The target was the DWNN domain-containing protein from Percomorphaceae.

Target sequence: MAHIHYKFASKRSPDTVIFDGPHITLQELKRLIMEREKLRSGDCDLQITNSQTKEEFTDGEGLIAKGSSVIVRRIPVVGARSSSNSKIRNMYVFSRSSHM

Starting nanobody, numbered sequentially along the chain: QVQLQESGGGLVQAGGSLRLSCAASERLDSRYVMGWFRQGPGKEREFAAAILWADDSTYYADSVKGRFTISRDNDKNTVYLQMNSLKPDDTAVYYCAAVKFTKAIIVSDLDTVDYWGQGTQVTVSS

Here is the predicted structure of the unmutated complex.
Amino acid sequence: MAHIHYKFASKRSPDTVIFDGPHITLQELKRLIMEREKLRSGDCDLQITNSQTKEEFTDGEGLIAKGSSVIVRRIPVVGARSSSNSKIRNMYVFSRSSHM
Amino acid sequence: QVQLQESGGGLVQAGGSLRLSCAASERLDSRYVMGWFRQGPGKEREFAAAILWADDSTYYADSVKGRFTISRDNDKNTVYLQMNSLKPDDTAVYYCAAVKFTKAIIVSDLDTVDYWGQGTQVTVSS
Repeated sequence: MAHIHYKFASKRSPDTVIFDGPHITLQELKRLIMEREKLRSGDCDLQITNSQTKEEFTDGEGLIAKGSSVIVRRIPVVGARSSSNSKIRNMYVFSRSSHM
Repeated sequence: QVQLQESGGGLVQAGGSLRLSCAASERLDSRYVMGWFRQGPGKEREFAAAILWADDSTYYADSVKGRFTISRDNDKNTVYLQMNSLKPDDTAVYYCAAVKFTKAIIVSDLDTVDYWGQGTQVTVSS
């Protein structure tokens, strides 16, 4: 069984994710943390940074190796993306390009 | 359904030691994580320690690291919490917990726990 440690920059105590296999995707890590914190993807996103290298994980399908330690920050989003057949609450949620 | 029964709680002087036990009603397979949470007076339930059935990997809250040791006996379906150097702040009801692991979990997340014990009181006087 493998693990990583994560810590919100705004909190004192780290936490641990346990998972099967040698790595977890960035997307899955974000999903677990968002669910735990009761956060919706339409309201915020997470910035996840390797605490040792200081590099940000940006690829949702990118792999985070077992034994990693990461720092987590909430970051804002600008609305939500919805289905093509609805205008109700049709807002853009995602950050766009490297300048966003 | 898995039923969990704690034992070993009681009154102990500061600096003392106590060993908690938690017996499971059926054999657990390698996908279980078992552990202990605690709830002090006027506080929310918080993670203390966990052990993975698959490989005996252990995890501890910072507040108990170095003082508490979690272990297990697979033949008895039992997990233990050895608590040393006890402090008044360790006063709490200690709950045994079990999670059937599927892909990934956060060890301290109360909402992922599948089975809870009834709790055992630990009181540390000074």

All structures and binding effects described here came from computation, and none was measured.

The first variant changed the nanobody's Lys103 to Arg and Ile106 to Val, both in CDR3. Lys103 made a backbone hydrogen bond with the target's Asp20, while Ile106 packed against target Tyr6, Asp15, Leu32 and Arg36. The variant was predicted to bind more weakly, and the starting sequence remained the working design. Both positions kept their contacts. Arg103 added a salt bridge to target Glu28 but also came close to target Arg31, so repulsion may have outweighed the new attraction.

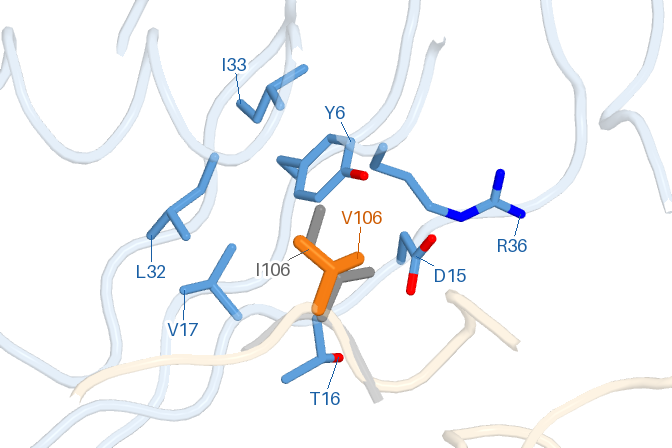
Ile106 to Val near target Tyr6, Asp15, Leu32 and Arg36, with the old side chain gray, the new one orange and target residues blue. Here and below, any dashes link polar atoms that lie close in one sampled model; the text follows the consensus of the predictions, so the two can differ.

Next, Tyr59 to His in CDR2 was paired with Ile106 to Asn. Tyr59 hydrogen-bonded to target His3 and lay against His3, Thr16 and Ile18; Ile106 sat between the target's Tyr6 and the helix carrying Leu32. The result was a large predicted loss, and the model could not place the nanobody reliably. Asparagine probably suited this largely nonpolar site poorly, although the smaller, more polar His59 could also have contributed.

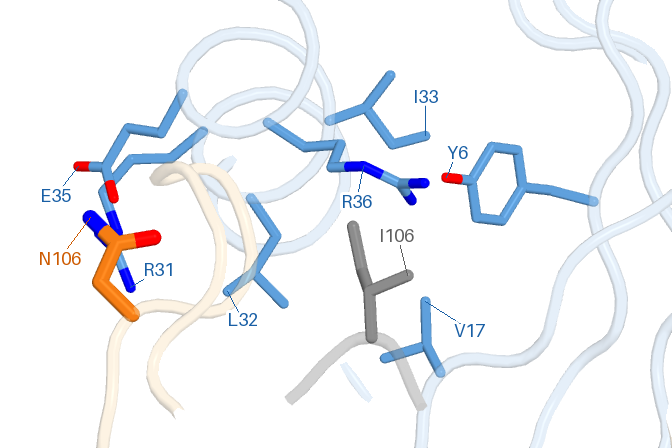
Ile106 to Asn, overlaid on the working design's pose, near target Tyr6, Leu32 and Arg36.

Another variant combined Leu52 to Lys, Asp55 to Tyr, Ile106 to Leu and Asp109 to Glu. In CDR2, Leu52 touched target Met1 and Ile18, and Asp55 hydrogen-bonded to the Met1 backbone. In CDR3, Ile106 and Asp109 both met target Arg36. This combination was computed to be strongly unfavorable and gave no dependable binding pose. Placing a charged lysine against hydrophobic side chains was one plausible cause among several.

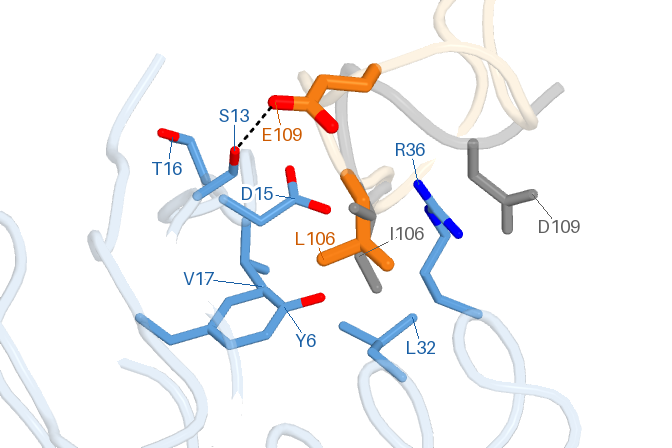
Ile106 to Leu and Asp109 to Glu near target Tyr6, Asp15, Leu32 and Arg36.

Leu52 to Ala was then tested with Ile106 to Val, shortening the side chain that touched target Met1 and Ile18 and the one beside target Tyr6 and Leu32. The variant was predicted to bind more tightly and became the working design. Ala52 reached only Met1, while Val106 kept the isoleucine's partners. The nanobody's Val33 and Ile105 now packed on target Ile18, and its Tyr59 hydrogen-bonded to the target's Met1 backbone. Removing bulk at position 52 may have let these neighbors settle closer. Because Val106 had also appeared in the first variant, its effect evidently depended on, or was outweighed by, the accompanying mutation.

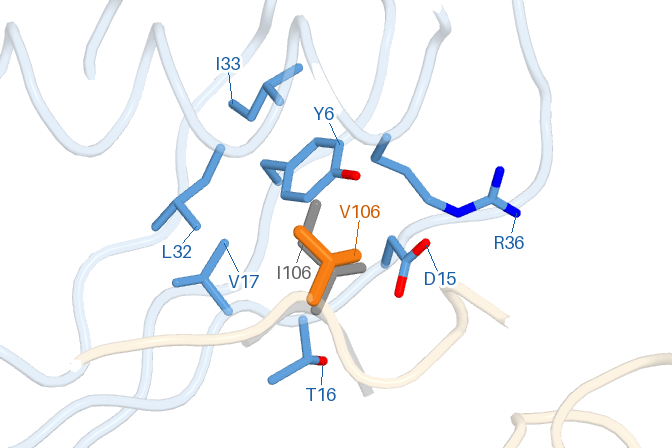
Ile106 to Val among target Tyr6, Asp15, Val17, Leu32 and Arg36.

On this new background, Tyr59 was changed to Phe and Asp109 to Gln. Besides bonding to the target's Met1 backbone, Tyr59 packed on His3 and Ile18, and Asp109 rested against target Arg36. The variant came out behind in the prediction and was set aside. Phe59 retained the packing but lacked the hydroxyl for the hydrogen bond, and Gln109 stayed beside Arg36 without a complementary charge. Either change could have accounted for the loss. Elsewhere, the nanobody's Val33 left target Ile18, and its Phe101 gained contact with target Asp20.

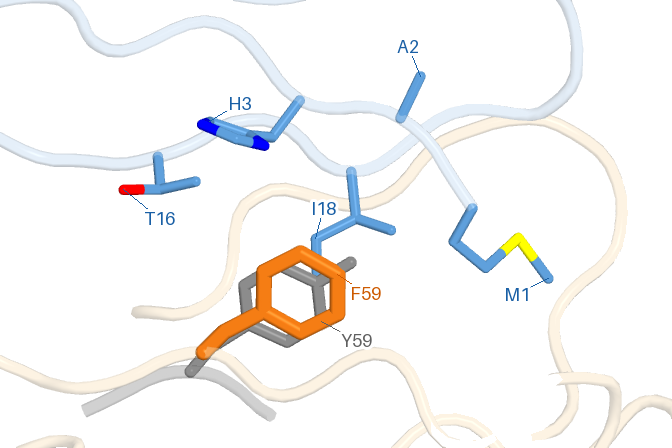
Tyr59 to Phe beside target Met1, His3, Thr16 and Ile18.

Tyr59 to Glu and Val106 to Pro followed. The tyrosine covered target His3 and Ile18, and the valine occupied the site around target Tyr6 and Leu32. By the model, this variant was far less likely to bind, and its placement was uncertain. Glutamate put a charge where a ring had packed. Proline may also have distorted CDR3 between Ile105 and Val107, whose backbones paired with the target strand at Ile18 and Thr16.

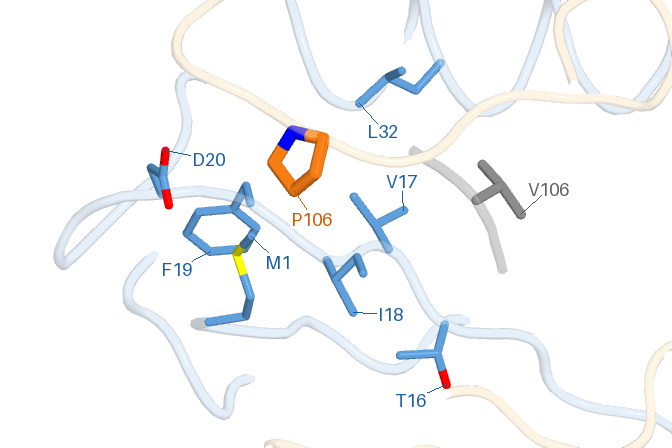
Val106 to Pro, overlaid on the working design's pose, near target Thr16, Val17, Ile18 and Leu32.

The next mutations were Ala104 to Pro and Thr112 to Val, both in CDR3. Ala104 touched target Phe19 and Leu32, whereas Thr112 had no lasting contact with the target. The pair gave a predicted gain and was carried forward. Pro104 kept the alanine's contacts and reached target Ile24 as well. The nanobody's Asp55 gained packing on target Met1, although its Lys103 lost the backbone bond to target Asp20. The proline ring probably filled the hydrophobic patch better and may have stiffened the loop. Val112 stayed off the interface, but an indirect contribution could not be excluded.

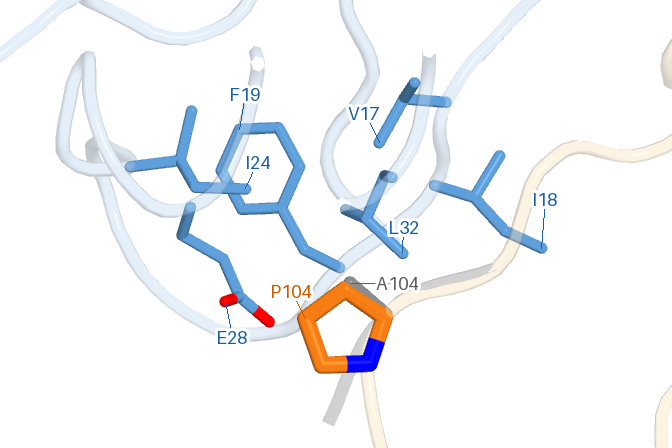
Ala104 to Pro near target Phe19, Ile24 and Leu32.

Val33 to Ile in CDR1 was combined with Leu110 to Pro in CDR3. Val33 packed on target Ile18, and Leu110 made no persistent contact. Predicted binding was essentially unchanged, so the working design was retained. Ile33 still met Ile18, Pro110 grazed target Arg36, and the nanobody's Ser108 gained a backbone hydrogen bond to that arginine. These additions may have been offset by lost packing between the nanobody's Asp55, Pro104 and Ile105 and the target's Met1, Ile24 and Ile18, respectively.

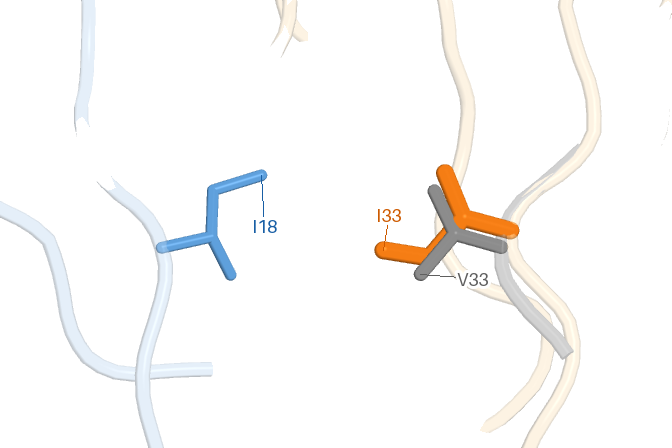
Val33 to Ile beside target Ile18.

Leu110 to Pro was also tried with Phe101 to Leu. Unlike Leu110, Phe101 lay directly on the target, against Met1, Ile18 and Phe19. This variant came out level in the prediction and was not adopted. Leu101 reached the same partners, suggesting that the patch needed a hydrophobic side chain but not necessarily an aromatic one. Pro110 again brushed target Arg36, while the nanobody's Tyr59 and Val107 lost packing on target His3 and Ile18, respectively.

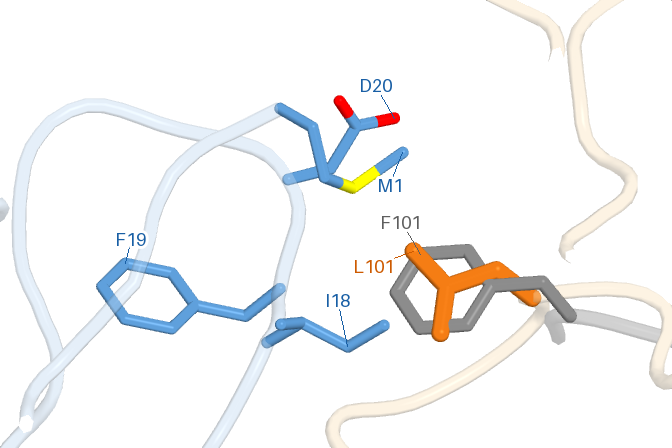
Phe101 to Leu near target Met1, Ile18, Phe19 and Asp20.

In CDR2, Ser57 was changed to Val and Tyr59 to His. Ser57 made only glancing contact with target Met1, while Tyr59 by now packed on Met1, His3 and Ile18. The variant was predicted to bind much more weakly. The nanobody adopted a different pose, in which neither new residue held a steady contact. Histidine may have been too polar to replace tyrosine on this surface, though the effect of Val57 was not tested separately.

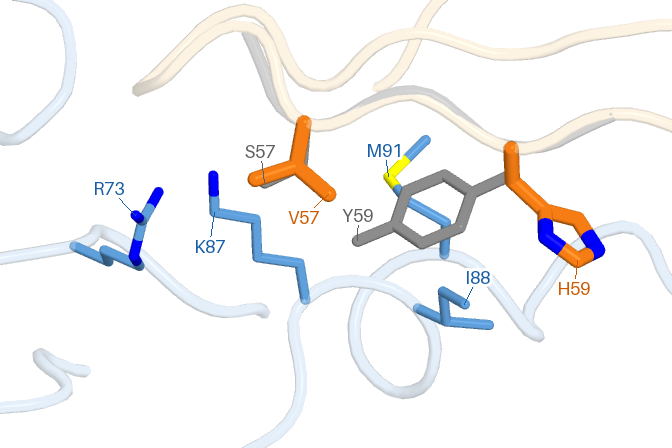
Tyr59 to His and Ser57 to Val, with the working design laid onto the variant's pose, near target Arg73, Lys87, Ile88 and Met91.

Asp55 to Glu and Asp109 to Tyr altered opposite edges of the interface. Asp55 packed on target Met1 and bonded to its backbone, and Asp109 lay against target Arg36. A large predicted loss followed, with no trustworthy pose. Tyrosine replaced a small acidic group beside the arginine with a bulky neutral one, and the longer glutamate may have fitted poorly at Met1.

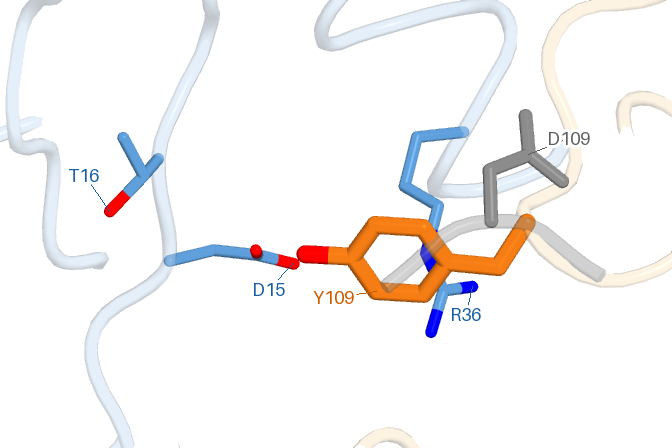
Asp109 to Tyr, overlaid on the working design's pose, near target Asp15, Thr16 and Arg36.

A broader variant carried Asp55 to Ser, Ser57 to Gly, Phe101 to Asn and Asp109 to Pro. Asp55 and Ser57 bordered target Met1, Phe101 covered Met1, Ile18 and Phe19, and Asp109 adjoined Arg36. The set was computed to be highly unfavorable, and no convincing complex emerged. Putting polar asparagine on the hydrophobic patch was a likely cost, but could not be distinguished from the other changes.

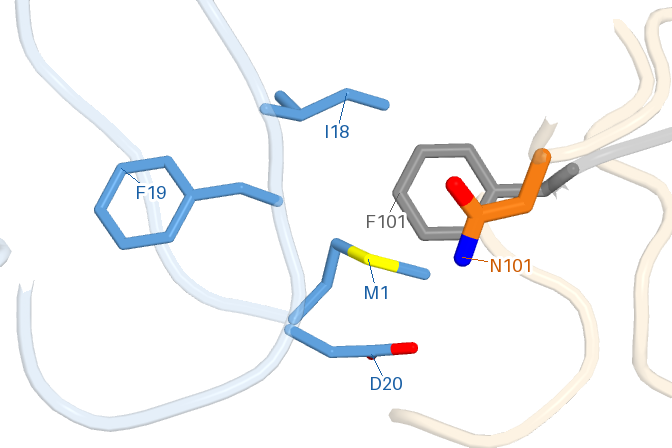
Phe101 to Asn, overlaid on the working design's pose, near target Met1, Ile18 and Phe19.

Tyr59 to His was next joined by Pro104 to Leu. Tyr59 contacted target Met1, His3 and Ile18, and Pro104 nestled against target Phe19, Ile24 and Leu32. The variant fell far behind in the prediction, with its orientation unresolved. Leucine may have been too large for the proline's site. His59 had now accompanied a large loss with three different partners, which cast suspicion on it without isolating it.

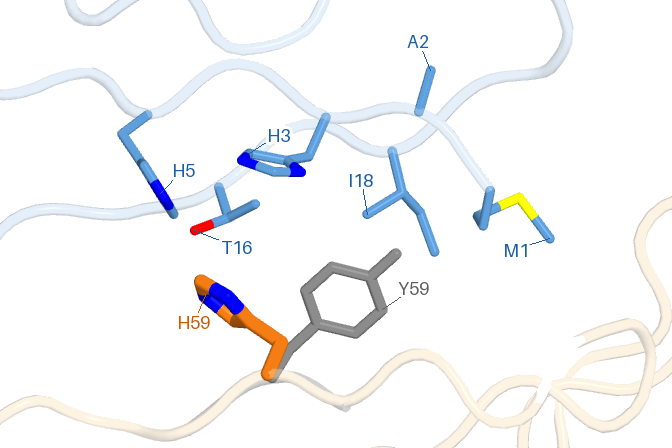
Tyr59 to His, overlaid on the working design's pose, near target Met1, His3, Thr16 and Ile18.

Ser57 to Thr and Tyr59 to Leu revisited the serine at the fringe of target Met1 and the tyrosine on Met1, His3 and Ile18. The model found this variant about as likely to bind as the working design, which was kept. Leu59 touched only His3, but Thr57 packed on Met1 and hydrogen-bonded to its backbone. The nanobody's Ser108 gained backbone bonds to target Asp15 and Arg36, and its Val33 shifted from Ile18 to Met1, while its Asp55 and Asp62 lost packing on Met1 and Pro14, respectively. Tyrosine was therefore replaceable in this setting, perhaps because leucine remained hydrophobic and threonine compensated for its shorter reach.

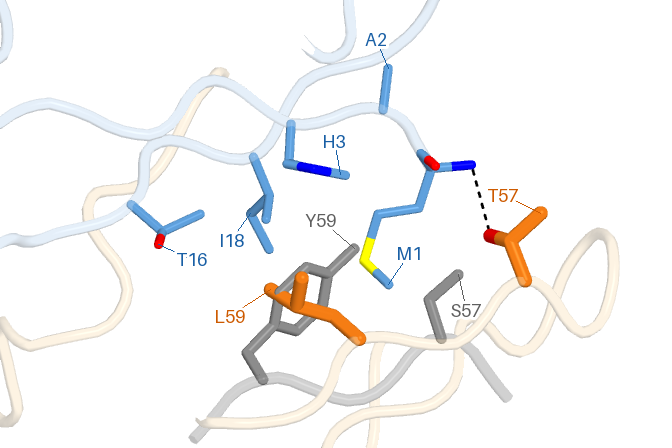
Tyr59 to Leu and Ser57 to Thr near target Met1, His3, Thr16 and Ile18.

Val106 to Asn and Val107 to Asn changed adjacent CDR3 residues. Val106 faced target Tyr6, Asp15, Leu32 and Arg36; Val107 paired with the backbone of target Thr16 and packed on Thr16 and Ile18. Binding was predicted to be far weaker, and the model settled on no reliable pose. Asparagine is more polar than valine and less inclined to form a strand, so both packing and backbone pairing probably suffered.

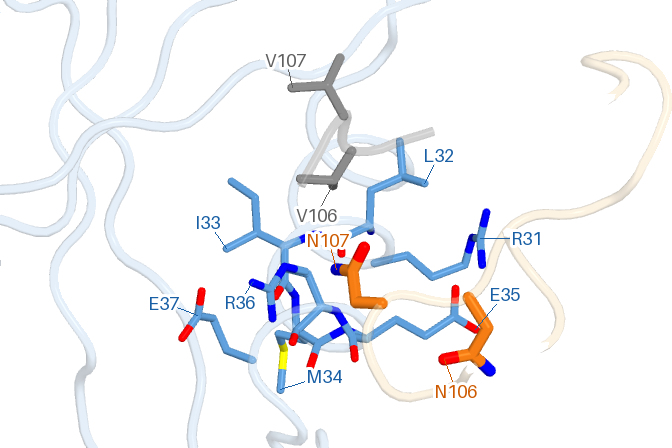
Val106 to Asn and Val107 to Asn, overlaid on the working design's pose, near target Leu32, Ile33 and Arg36.

Phe101 to Gly was tested with Ile105 to Val. Both original side chains touched target Ile18, with Phe101 also covering Met1 and Phe19, and Ile105 supplying a backbone bond to Ile18. The pair produced a large predicted loss and an uncertain pose. Glycine removed the hydrophobic side chain entirely and made the backbone more flexible, which seemed a likelier cause than the modest trimming at position 105.

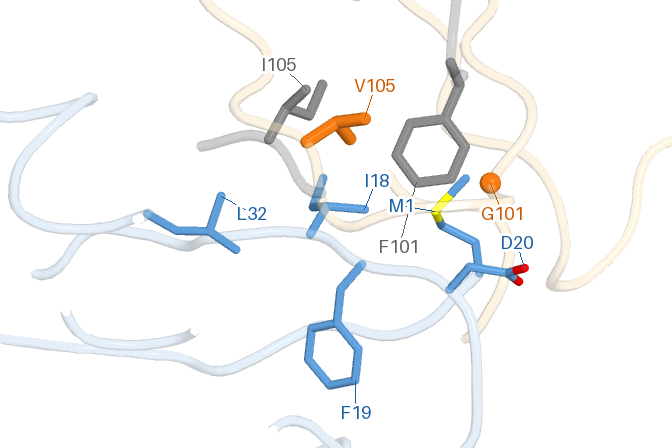
Ile105 to Val and Phe101 to Gly near target Met1, Ile18, Phe19 and Leu32.

Val33 to Ile, Trp53 to Gly, Phe101 to Leu and Leu110 to Pro were then introduced together. Val33 touched target Ile18 and Phe101 touched Met1, Ile18 and Phe19, while Trp53 and Leu110 had no stable contacts. The variant came out ahead in the prediction and became the working design. Ile33 now spanned Met1 and Ile18, and Leu101 preserved the phenylalanine's contacts. Gly53 and Pro110 lightly touched target Met1 and Arg36, respectively, and the nanobody's Ser108 gained a backbone bond to Arg36. Its Ala52 and Asp55 lost their packing on Met1, and Asp55 its hydrogen bond. The mutations at 33, 101 and 110 had made little difference in earlier pairs, so the gain could have come from removing the bulky tryptophan or from the combination as a whole.

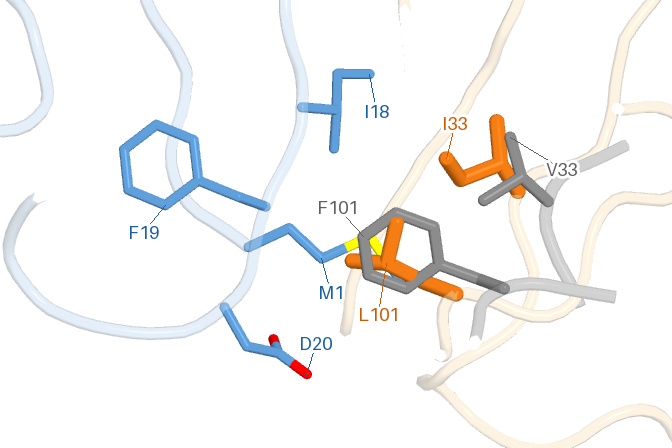
Phe101 to Leu and Val33 to Ile near target Met1, Ile18 and Phe19.

From there, a variant introduced Ala52 to Pro, Tyr59 to Ile, Pro104 to Met and Val106 to Arg. On the target, Ala52 skimmed Met1, Tyr59 packed on His3, Thr16 and Ile18, Pro104 met Phe19 and Ile24, and Val106 lay by Tyr6, Asp15, Leu32 and Arg36. By the model it was much less likely to bind, and could not be positioned with confidence. Arg106 would have brought a long, positive side chain into a compact site next to target Arg36, although the other mutations may have shared responsibility.

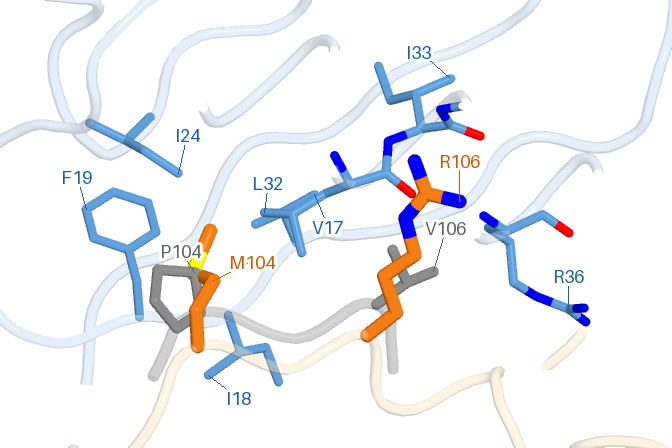
Pro104 to Met and Val106 to Arg, overlaid on the working design's pose, near target Phe19, Ile24, Leu32 and Arg36.

Ser30 to Leu in CDR1 was paired with Ile105 to Tyr. Ser30 only just reached target Met1, whereas Ile105 packed on target Ile18 and bonded to its backbone. The variant was computed to be strongly unfavorable and lacked a well-defined pose. The tyrosine ring may have crowded the paired strands, or leucine may have clashed near Met1; without contacts to examine, the cause stayed open.

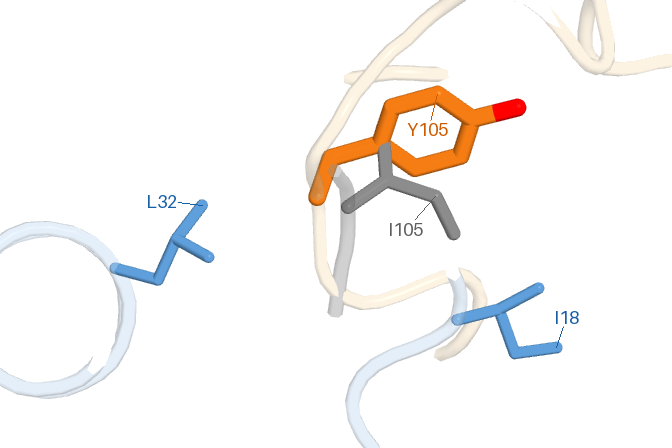
Ile105 to Tyr, overlaid on the working design's pose, near target Ile18 and Leu32.

The best design overall thus carried Val33 to Ile, Leu52 to Ala, Trp53 to Gly, Phe101 to Leu, Ala104 to Pro, Ile106 to Val, Leu110 to Pro and Thr112 to Val. It was predicted to bind much more tightly than the starting nanobody, with a confidently modelled interface.

Final sequence: QVQLQESGGGLVQAGGSLRLSCAASERLDSRYIMGWFRQGPGKEREFAAAIAGADDSTYYADSVKGRFTISRDNDKNTVYLQMNSLKPDDTAVYYCAAVKLTKPIVVSDPDVVDYWGQGTQVTVSS

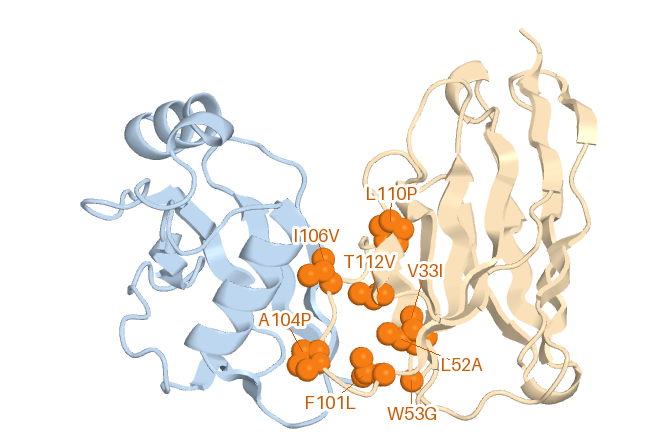
The final complex, with the target pale blue, the nanobody pale orange and the side chains that differ from the start shown as orange spheres.

The predictions favored a binder whose CDR3 ran alongside the target strand, with Ile105 and Val107 making backbone hydrogen bonds to target Ile18 and Thr16. Compact hydrophobic side chains surrounded this pairing: Pro104 against target Phe19 and Ile24, Val106 between target Tyr6 and Leu32, and Ile33 and Leu101 on target Met1 and Ile18. Phenylalanine served about as well as leucine at 101. Tyr59 covered target His3, Thr16 and Ile18, with leucine tolerated alongside Thr57, and the framework's Asp62 touched target Pro14. At the polar edge, the favored arrangement had Ser108 hydrogen-bonding to target Asp15 and Arg36, with Asp109 beside that arginine. Small residues at binder positions 52 and 53 accompanied predicted gains.

The predictions disfavored variants with polar or charged residues at binder positions 101, 106 and 107, glycine at 101, proline at 106, larger side chains at 104 or 105, histidine or glutamate at 59, or any tested replacement of Asp109. Because every variant carried more than one mutation, these preferences were inferred from combinations, and each would need testing alone.